How can an antibody grip a site that mixes exposed strand backbone and hydrophobic side chains with charges of both signs? The bacterial PhnA protein poses this problem: its leucines and valine lie near lysines, while a neighbouring patch is acidic.

Target sequence: MEINDANGTQINIGDTVHLIKDLNVKGMSKGLKRGTKFVVRDLTKDDEAVEVKLGKSTIGLKPEYVKVG

Starting antibody Fv: VH: QVQLVESGGGVVQPGRSLRLSCAASGFTLSSFSMHWVRQAPGKGLEWVAVMSHDGSNKDYVDSVKGRFTISRDNSKNTLYLQMNRLRAEDTAVYYCARATLILSMKPGEDFEYVRIVWGQGTTVTVSS VL: DIQMTQSPSSLSASVGDRVTITCRASQGVGYRLGWYQQKPGKAPKRLIYAISNLTSGVPSRFSGSGSGTEFTLTISSVQPEDFVTYYCLQESLSSLTFGGGTKVEIK

In silico complex, binder last:
């Protein structure tokens, strides 16, 4: 199954993606800013998400939050 | 592929100790929040313990505090549950579980959920 | 400390029946609410994530709804393979809180 970014571009493991909007996360003192870049570490096809590193932890992002590049 | 395999279960007498192992593959264990969950025969699922991704925060269900210790060995990519002073009510299948925070949105609102990856379970029986 | 109260603890149904299972949380849980199916001897399998999103590969007869503190799993037309146990789960990085479970039995 193919996972596509906000523009319909296929996302692959190893790609760099960036946030297309600011995100506020409950339980985190700092939000994530539009334009923040991540390297895709894995794809989870059952809920259609990408896994990225945030500091030393791993989080998931829904592909509509990101663009490849 | 992501996989969790528990081992170390067995039959032991009350008062004895066991250490459960959860071998992780396909991911780096120290990047995730890790949990132990148990299920007594014929009963529901019960959360047992958690360790944060950096190992700095641990928590336990009240019934096991002071008896159980969650730990890990990053060089072996393995999570542990040390179970001391076992009681009959600790008899259960023990699962390890990996938790990942997922950031999502719907029209007009951002939200988050948590994805859980489960192991296969290992059985602990505490009986005379 | 969040408590999850799941009802009923068991129910009987015939193939084709509509089944409804309810969970009530002691406080708001946001979208951190999932529904799981468990067959005997197996780990739980996720059906629904974030209240109402169907996991890929799960049949469309399963649906989730609710908000705040009250949540519902519905099986629109129960099939033979659905006579198993279901759990709601409040999901957090710091803890997991399960409902007591609902065993769906063949009438």
């Amino acid at each position: 199954m193919e996972i596509n970014d906000a523009n319909g571009t296929q996302i692959n493991i190893g790609d760099t993606v960036h946030l297309i909007k600011d995100l506020n996360v409950k339980g985190m003192s700092k939000g994530l800013k539009r334009g923040t870049k991540f390297v895709v570490r894995d794809l989870t096809k059952d809920d259609e998400a990408v896994e990225v590193k945030l500091g030393k932890s791993t989080i998931g992002l829904k592909p509509e939050y990101v663009k490849v590049g | 592929q992501v996989q969790l395999v528990e081992s170390g279960g067995g039959v032991v007498q009350p008062g004895r100790s066991l250490r459960l192992s959860c071998a992780a593959s396909g991911f780096t264990l120290s990047s995730f929040s890790m949990h132990w969950v148990r299920q007594a025969p014929g009963k529901g699922l019960e959360w047992v313990a958690v360790m944060s991704h950096d190992g700095s925060n641990k928590d336990y269900v009240d019934s096991v505090k002071g008896r159980f210790t969650i730990s890990r060995d990053n060089s072996k990519n393995t999570l542990y549950l040390q179970m001391n002073r076992l009681r009959a009510e600790d008899t259960a299948v023990y699962y390890c579980a990996r938790a990942t925070l997922i950031l999502s949105m719907k029209p007009g609102e951002d939200f988050e959920y948590v994805r859980i990856v489960w192991g296969q379970g290992t059985t602990v029986t505490v009986s005379s | 400390d969040i408590q999850m109260t799941q009802s009923p603890s068991s129910l009987s149904a015939s193939v084709g029946d509509r089944v409804t299972i309810t969970c009530r949380a002691s406080q708001g849980v946001g979208y951190r609410l999932g529904w799981y199916q468990q067959k005997p001897g197996k780990a739980p399998k996720r059906l629904i994530y974030a209240i109402s999103n169907l996991t890929s590969g799960v049949p469309s007869r399963f649906s989730g709804s609710g908000s705040g503190t009250e949540f519902t799993l519905t099986i629109s037309s129960v099939q033979p393979e659905d006579f198993v146990t279901y759990y709601c789960l409040q999901e957090s990085l710091s803890s997991l809180t399960f409902g007591g479970g609902t065993k769906v039995e063949i009438k």

The structures and the effects of every replacement come from computer predictions, not measurements. The prefixes H: and L: mark the antibody's heavy and light chains, each numbered sequentially, and unprefixed residues are the target's.

Initially, the CDR-H3 backbone pairs with Gly60 and Lys62, while H:Leu103 rests against Leu23, Val25 and Leu61. CDR-H1 meets the stretch from Lys56 to Thr58. On the acidic side, H:Arg98 forms a salt bridge with Glu51, H:Arg115 with Asp47, and L:Arg46 with Asp46 and Asp47. Each mutant is built on the running best and compared with it.

What happens with H:Ile102→Pro, in CDR-H3?

Result: The mutant ranks far worse, and the starting design remains the running best. Isoleucine lies against Gly60 and Lys62, but with proline the complex cannot be placed reliably. Proline restricts the backbone, so it may distort the segment that pairs with the target strand.

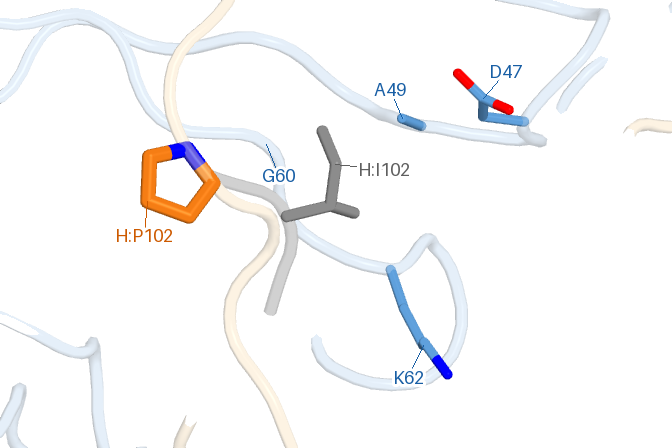
H:Ile102→Pro beside target Ala49, Gly60 and Lys62, with the old side chain gray, the new one orange and target residues blue. Only one of the repeated predictions is pictured each time, with dashes for its possible hydrogen bonds; some don't hold up in repeat predictions, and the text doesn't count them.

How does H:Phe32→Lys/H:Arg98→Lys/H:Arg115→Gln, spanning CDR-H1 and CDR-H3, fare?

Result: The modelled interaction gets much weaker, and the mutant is dropped. Both lysines form salt bridges with Glu51, but neutral H:Gln115 only touches Asp47, where arginine paired with its charge. H:Ser31 also loses hydrogen bonds to Lys53 and Lys56, and L:Arg46 its bridge to Asp46. Extra pairing with Glu51 apparently cannot compensate, though no single replacement can be blamed.

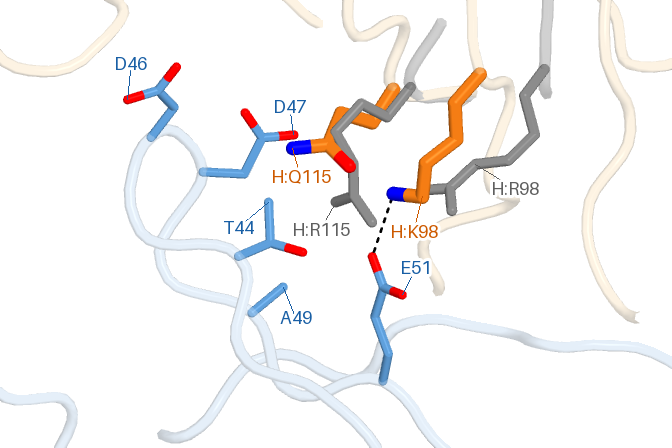
H:Arg115→Gln and H:Arg98→Lys with target Thr44, Asp46, Asp47 and Glu51.

What does H:Leu103→His/H:Ser104→Tyr do in CDR-H3?

Result: It ranks far worse and is set aside. Histidine keeps Leu23 and hydrogen-bonds to the Asn24 backbone, but gives up Val25, Leu61 and the backbone bond to Lys62. H:Tyr104 still touches Lys62, without serine's backbone bond to Tyr65. A polar ring and a bulky neighbour may together unseat the loop.

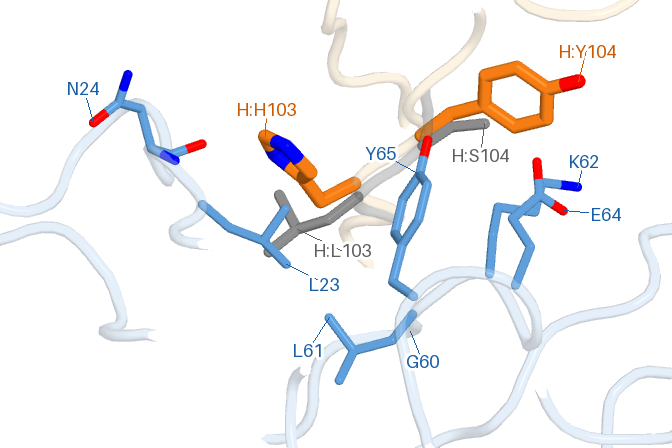
H:Leu103→His/H:Ser104→Tyr with target Leu23, Asn24, Leu61, Lys62 and Tyr65.

What follows from H:Glu112→Asp/L:Ser56→Trp, in CDR-H3 and CDR-L2?

Result: This mutant ranks better and becomes the running best. Either acid at H:112 only grazes Lys26. Tryptophan loses serine's backbone bond to Asp46 but lies against both that residue and Met1, while H:Ile102 gains Ala49. The added packing may help, although the replacements are not tested separately.

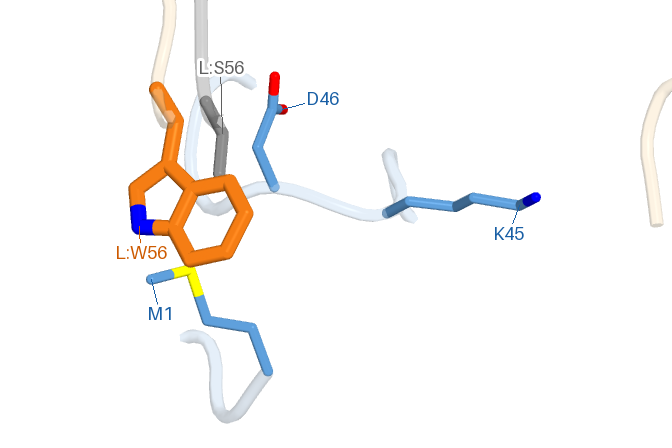
L:Ser56→Trp with target Met1, Lys45 and Asp46.

How does CDR-H3 respond to H:Asp110→Pro?

Result: The modelled interaction gets weaker, so aspartate stays. In the running best it forms a salt bridge with Lys21, touches Leu23 and hydrogen-bonds to the Asn24 backbone. Proline merely brushes Tyr65, and H:Ile102 loses Ala49. The likely cost is giving up polar contacts with little in return.

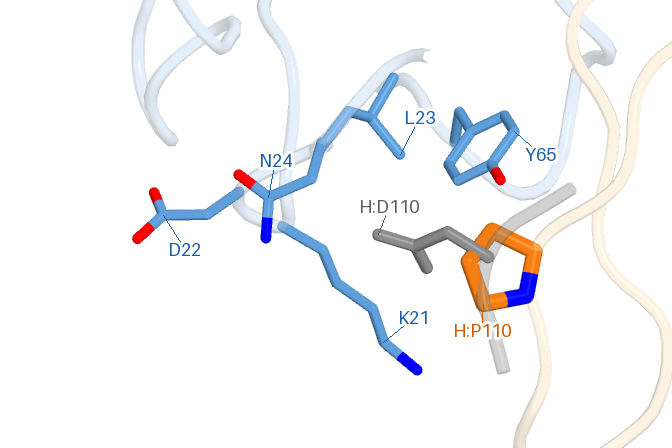
H:Asp110→Pro with target Lys21, Leu23, Asn24 and Tyr65.

Where does H:Ser30→Arg/H:Leu103→Ala/L:Tyr49→Arg rank?

Result: It ranks worse and is not kept. Alanine is too short for leucine's contacts with Leu23, Val25, Ile59 and Leu61, and retains only the backbone bond to Gly60. In the framework, L:Arg49 gains a salt bridge with Asp47 but puts positive charge near Lys62, which tyrosine hydrogen-bonded. H:30, in CDR-H1, hardly reaches Lys56 either way. Lost packing and repulsion could both contribute.

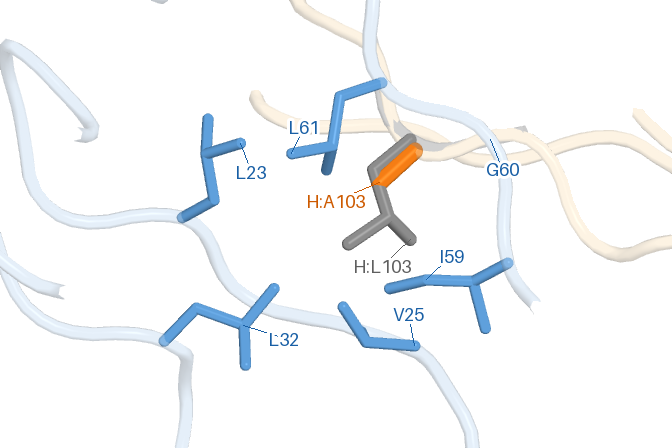
H:Leu103→Ala with target Leu23, Val25, Ile59 and Leu61.

What about H:Ser30→Arg/H:Leu103→His?

Result: The mutant ranks worse, leaving the running best unchanged. Histidine keeps leucine's contacts here, and H:Arg30 remains peripheral. H:Ser31 trades a hydrogen bond with Lys53 for one with Thr58, and H:Met105 loses its backbone bond to Tyr65. Histidine may pay a price for burying polar atoms among hydrocarbon side chains, even when it fits.

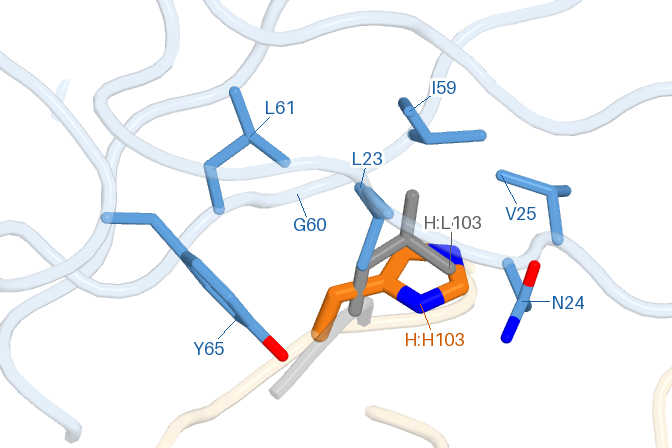
H:Leu103→His with target Leu23, Val25, Ile59 and Leu61.

What is the effect of H:Tyr113→His, in CDR-H3?

Result: The modelled interaction weakens, and tyrosine is retained. It touches and hydrogen-bonds to Glu48 and Lys62, whereas histidine bonds to Asp47 instead. The backbone bond from H:Leu103 to Lys62 also goes, as do the contacts of H:Met105 and H:Asp110 with Lys21. Tyrosine's longer reach may help position the whole loop.

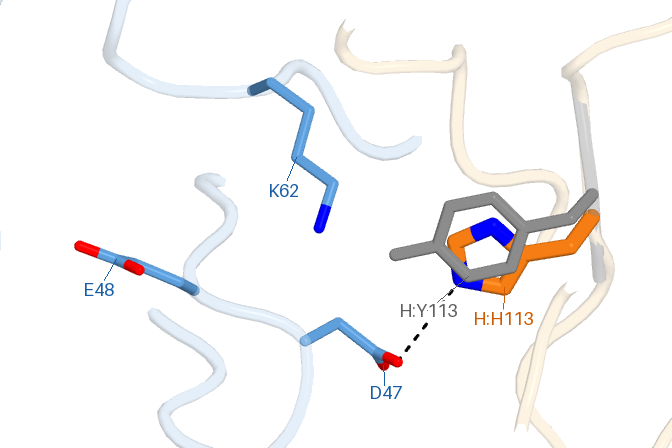
H:Tyr113→His with target Asp47, Glu48 and Lys62.

How does H:Arg98→Asp/H:Leu103→Met compare?

Result: It ranks far worse and is discarded. Methionine preserves leucine's contacts and adds Tyr65, but H:Asp98 loses the Glu51 salt bridge and finds no lasting partner. H:Arg115 gains a bridge to Glu51 and loses its bridge to Asp46. Reversing a charge beside the acidic patch is a plausible cause, though methionine's share is unknown.

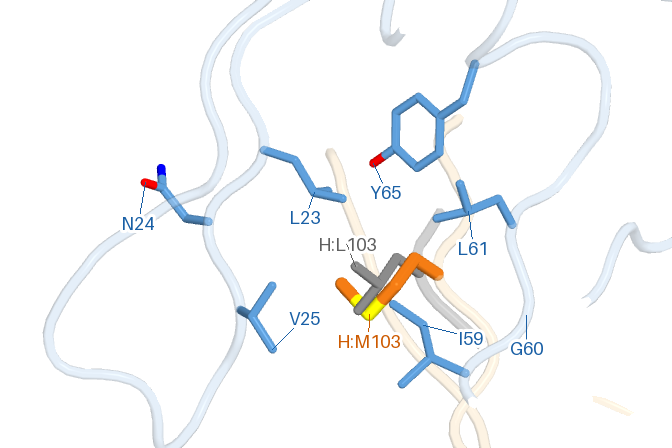
H:Leu103→Met with target Leu23, Val25, Ile59, Leu61 and Tyr65.

What comes of shortening a CDR-H3 side chain with H:Leu101→Ala?

Result: The modelled interaction gets stronger, making this the running best. Both residues hold Gly60 through the backbone, and the contacts do not explain the gain. Leucine's bulk appears unnecessary here.

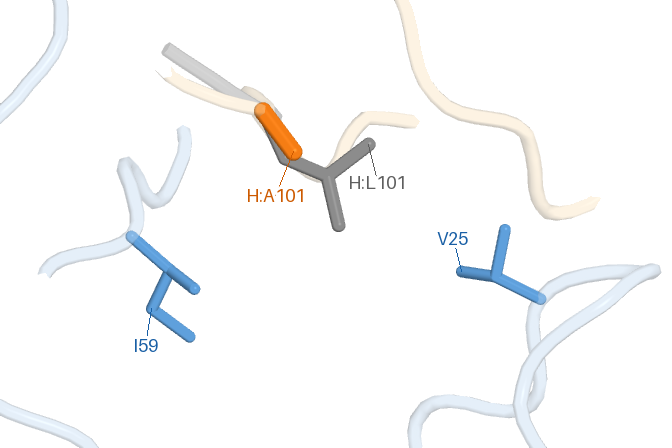
H:Leu101→Ala with target Val25 and Ile59.

What happens with H:Pro107→Gly/H:Asp110→Pro/L:Trp56→Ser?

Result: The mutant ranks better, and all three replacements carry forward. H:107 has no persistent target contact before or after. H:Pro110 gives up the Lys21 salt bridge and the Asn24 hydrogen bond, but now rests on Leu23 and Asn24. The restored L:Ser56 keeps Asp46 and loses Met1.

Proline at H:110 ranked worse on its own in an earlier background. Flexible glycine nearby may let it settle against the target, but H:Ala101 and L:Ser56 also differ from that mutant, so the cause is not isolated.

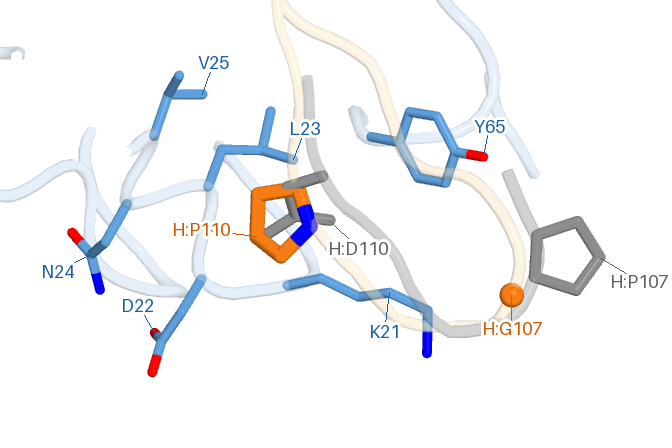
H:Asp110→Pro and H:Pro107→Gly with target Lys21, Leu23, Asn24 and Tyr65.

How does H:Ala101→Val/H:Met105→Glu, both in CDR-H3, turn out?

Result: It ranks worse and is not adopted. Valine adds contact with Ile59, and glutamate forms a salt bridge with Lys21. However, methionine's contact with Leu23 and its backbone bond to Tyr65 disappear. The new charge pair may not repay those losses, or branched valine may suit the loop less well.

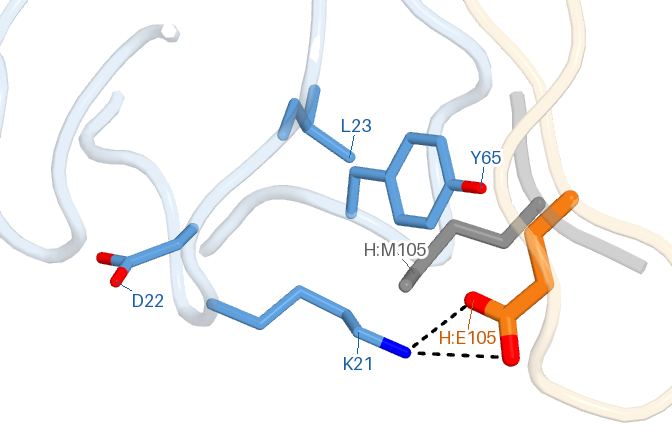
H:Met105→Glu with target Lys21, Leu23 and Tyr65.

What does H:Ser30→Lys/H:Arg98→Glu/H:Arg115→Leu do?

Result: The modelled interaction is about unchanged, and the running best stands. The arginines' bridges to Glu51, Asp46 and Asp47 vanish, and H:Lys30 has no regular partner. Instead, H:Glu98 pairs with Lys45, which also meets H:Val2, H:Phe27 and H:Val117, while H:Leu115 touches Asp46. This arrangement seems to offset the losses, so an acid at H:98 can be tolerated in some company.

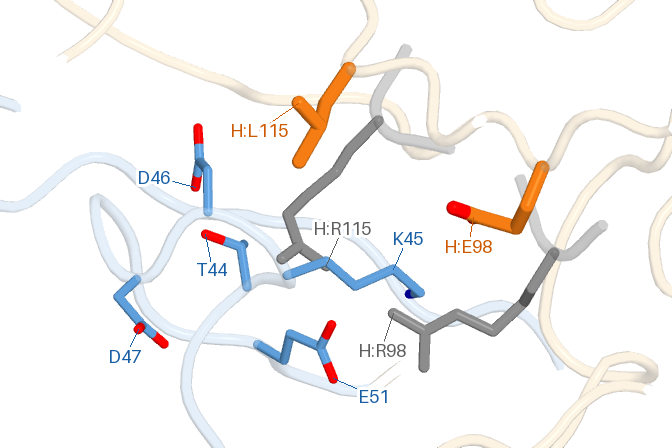
H:Arg115→Leu and H:Arg98→Glu with target Lys45, Asp46, Asp47 and Glu51.

What is the outcome of H:Ile102→Ser?

Result: The modelled interaction becomes much weaker, so isoleucine stays. Serine touches Gly60 but no longer Ala49 or Lys62. Elsewhere, H:Ser31 loses its bond to Lys53 and L:Arg46 its bridge to Asp47. This lone replacement suggests that nonpolar bulk at H:102 helps seat the wider interface.

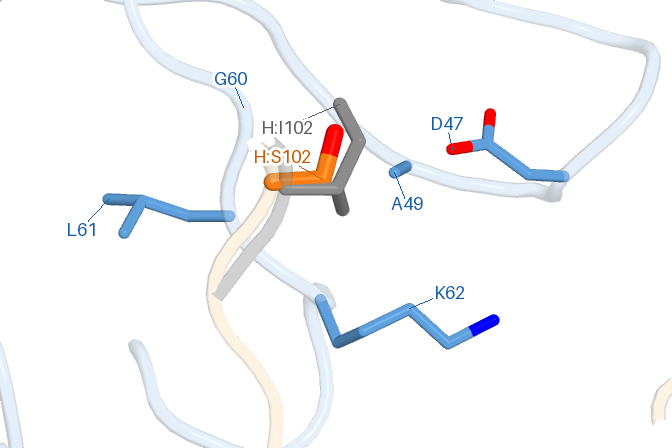
H:Ile102→Ser with target Ala49, Gly60 and Lys62.

And how does H:Ile102→Val/H:Ser104→Ile fare?

Result: It ranks about level and is not carried forward. Valine, like serine, contacts only Gly60, and H:Ile104 stays against Lys62. H:Leu103 loses its backbone bond to Lys62, but H:Tyr113 now touches and hydrogen-bonds to that lysine. Valine's nonpolar, branched shape may be sufficient, or the other changes may compensate.

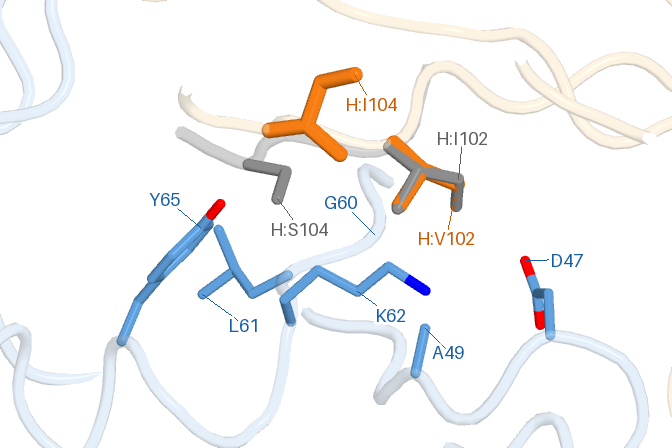
H:Ile102→Val/H:Ser104→Ile with target Ala49, Gly60, Lys62 and Tyr65.

What follows from H:Phe32→Tyr/H:Tyr113→Gln/L:Ser56→Phe?

Result: The mutant ranks far worse and is dropped. H:Tyr32 keeps Thr58 and adds a hydrogen bond to Glu51. However, H:Gln113 scarcely reaches Asp47, which tyrosine touched and hydrogen-bonded, and L:Phe56 loses serine's backbone bond and close contact with Asp46. A looser hold on the acidic loop probably outweighs the new bond, though the individual effects are unresolved.

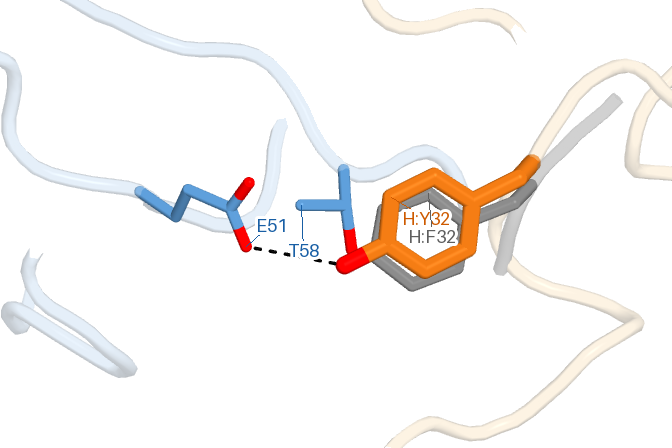
H:Phe32→Tyr with target Glu51 and Thr58.

The overall best design carries H:Leu101→Ala/H:Pro107→Gly/H:Asp110→Pro/H:Glu112→Asp, with the light chain back at its starting sequence. It ranks far better than the start, and its interface is predicted with confidence.

Final sequence: VH: QVQLVESGGGVVQPGRSLRLSCAASGFTLSSFSMHWVRQAPGKGLEWVAVMSHDGSNKDYVDSVKGRFTISRDNSKNTLYLQMNRLRAEDTAVYYCARATAILSMKGGEPFDYVRIVWGQGTTVTVSS VL: DIQMTQSPSSLSASVGDRVTITCRASQGVGYRLGWYQQKPGKAPKRLIYAISNLTSGVPSRFSGSGSGTEFTLTISSVQPEDFVTYYCLQESLSSLTFGGGTKVEIK

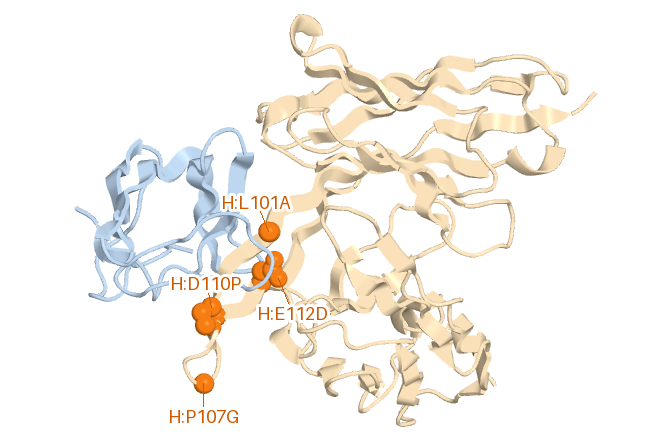
The whole final complex, with the target pale blue, the binder pale orange and side chains that differ from the start as orange spheres.

For this target, the predictions favor a CDR-H3 whose backbone pairs with Gly60 and Lys62. Along that segment they prefer small alanine at H:101, a branched hydrophobic residue at H:102, and leucine at H:103, which ends up among Leu23, Met28, Leu32, Ile59 and Leu61. Methionine at H:105 covers Leu23 and Tyr65. Proline at H:110 is favored only in combination, here with H:Gly107 among other changes, and H:Asp112 touches Val25 without a demonstrated benefit of its own.

Around that core, the favored design meets the acidic patch with H:Arg98, H:Arg115 and L:Arg46, although an alternative centred on Lys45 ranks similarly. Tyrosine at H:113 and the backbone of L:56 supply hydrogen bonds there, while H:Ser31 and H:Phe32 hold Thr58. The predictions argue against proline or serine at H:102 and histidine at H:113. Less directly, they disfavor alanine or histidine at H:103, and removing salt bridges to the acidic patch without enough new contact to replace them.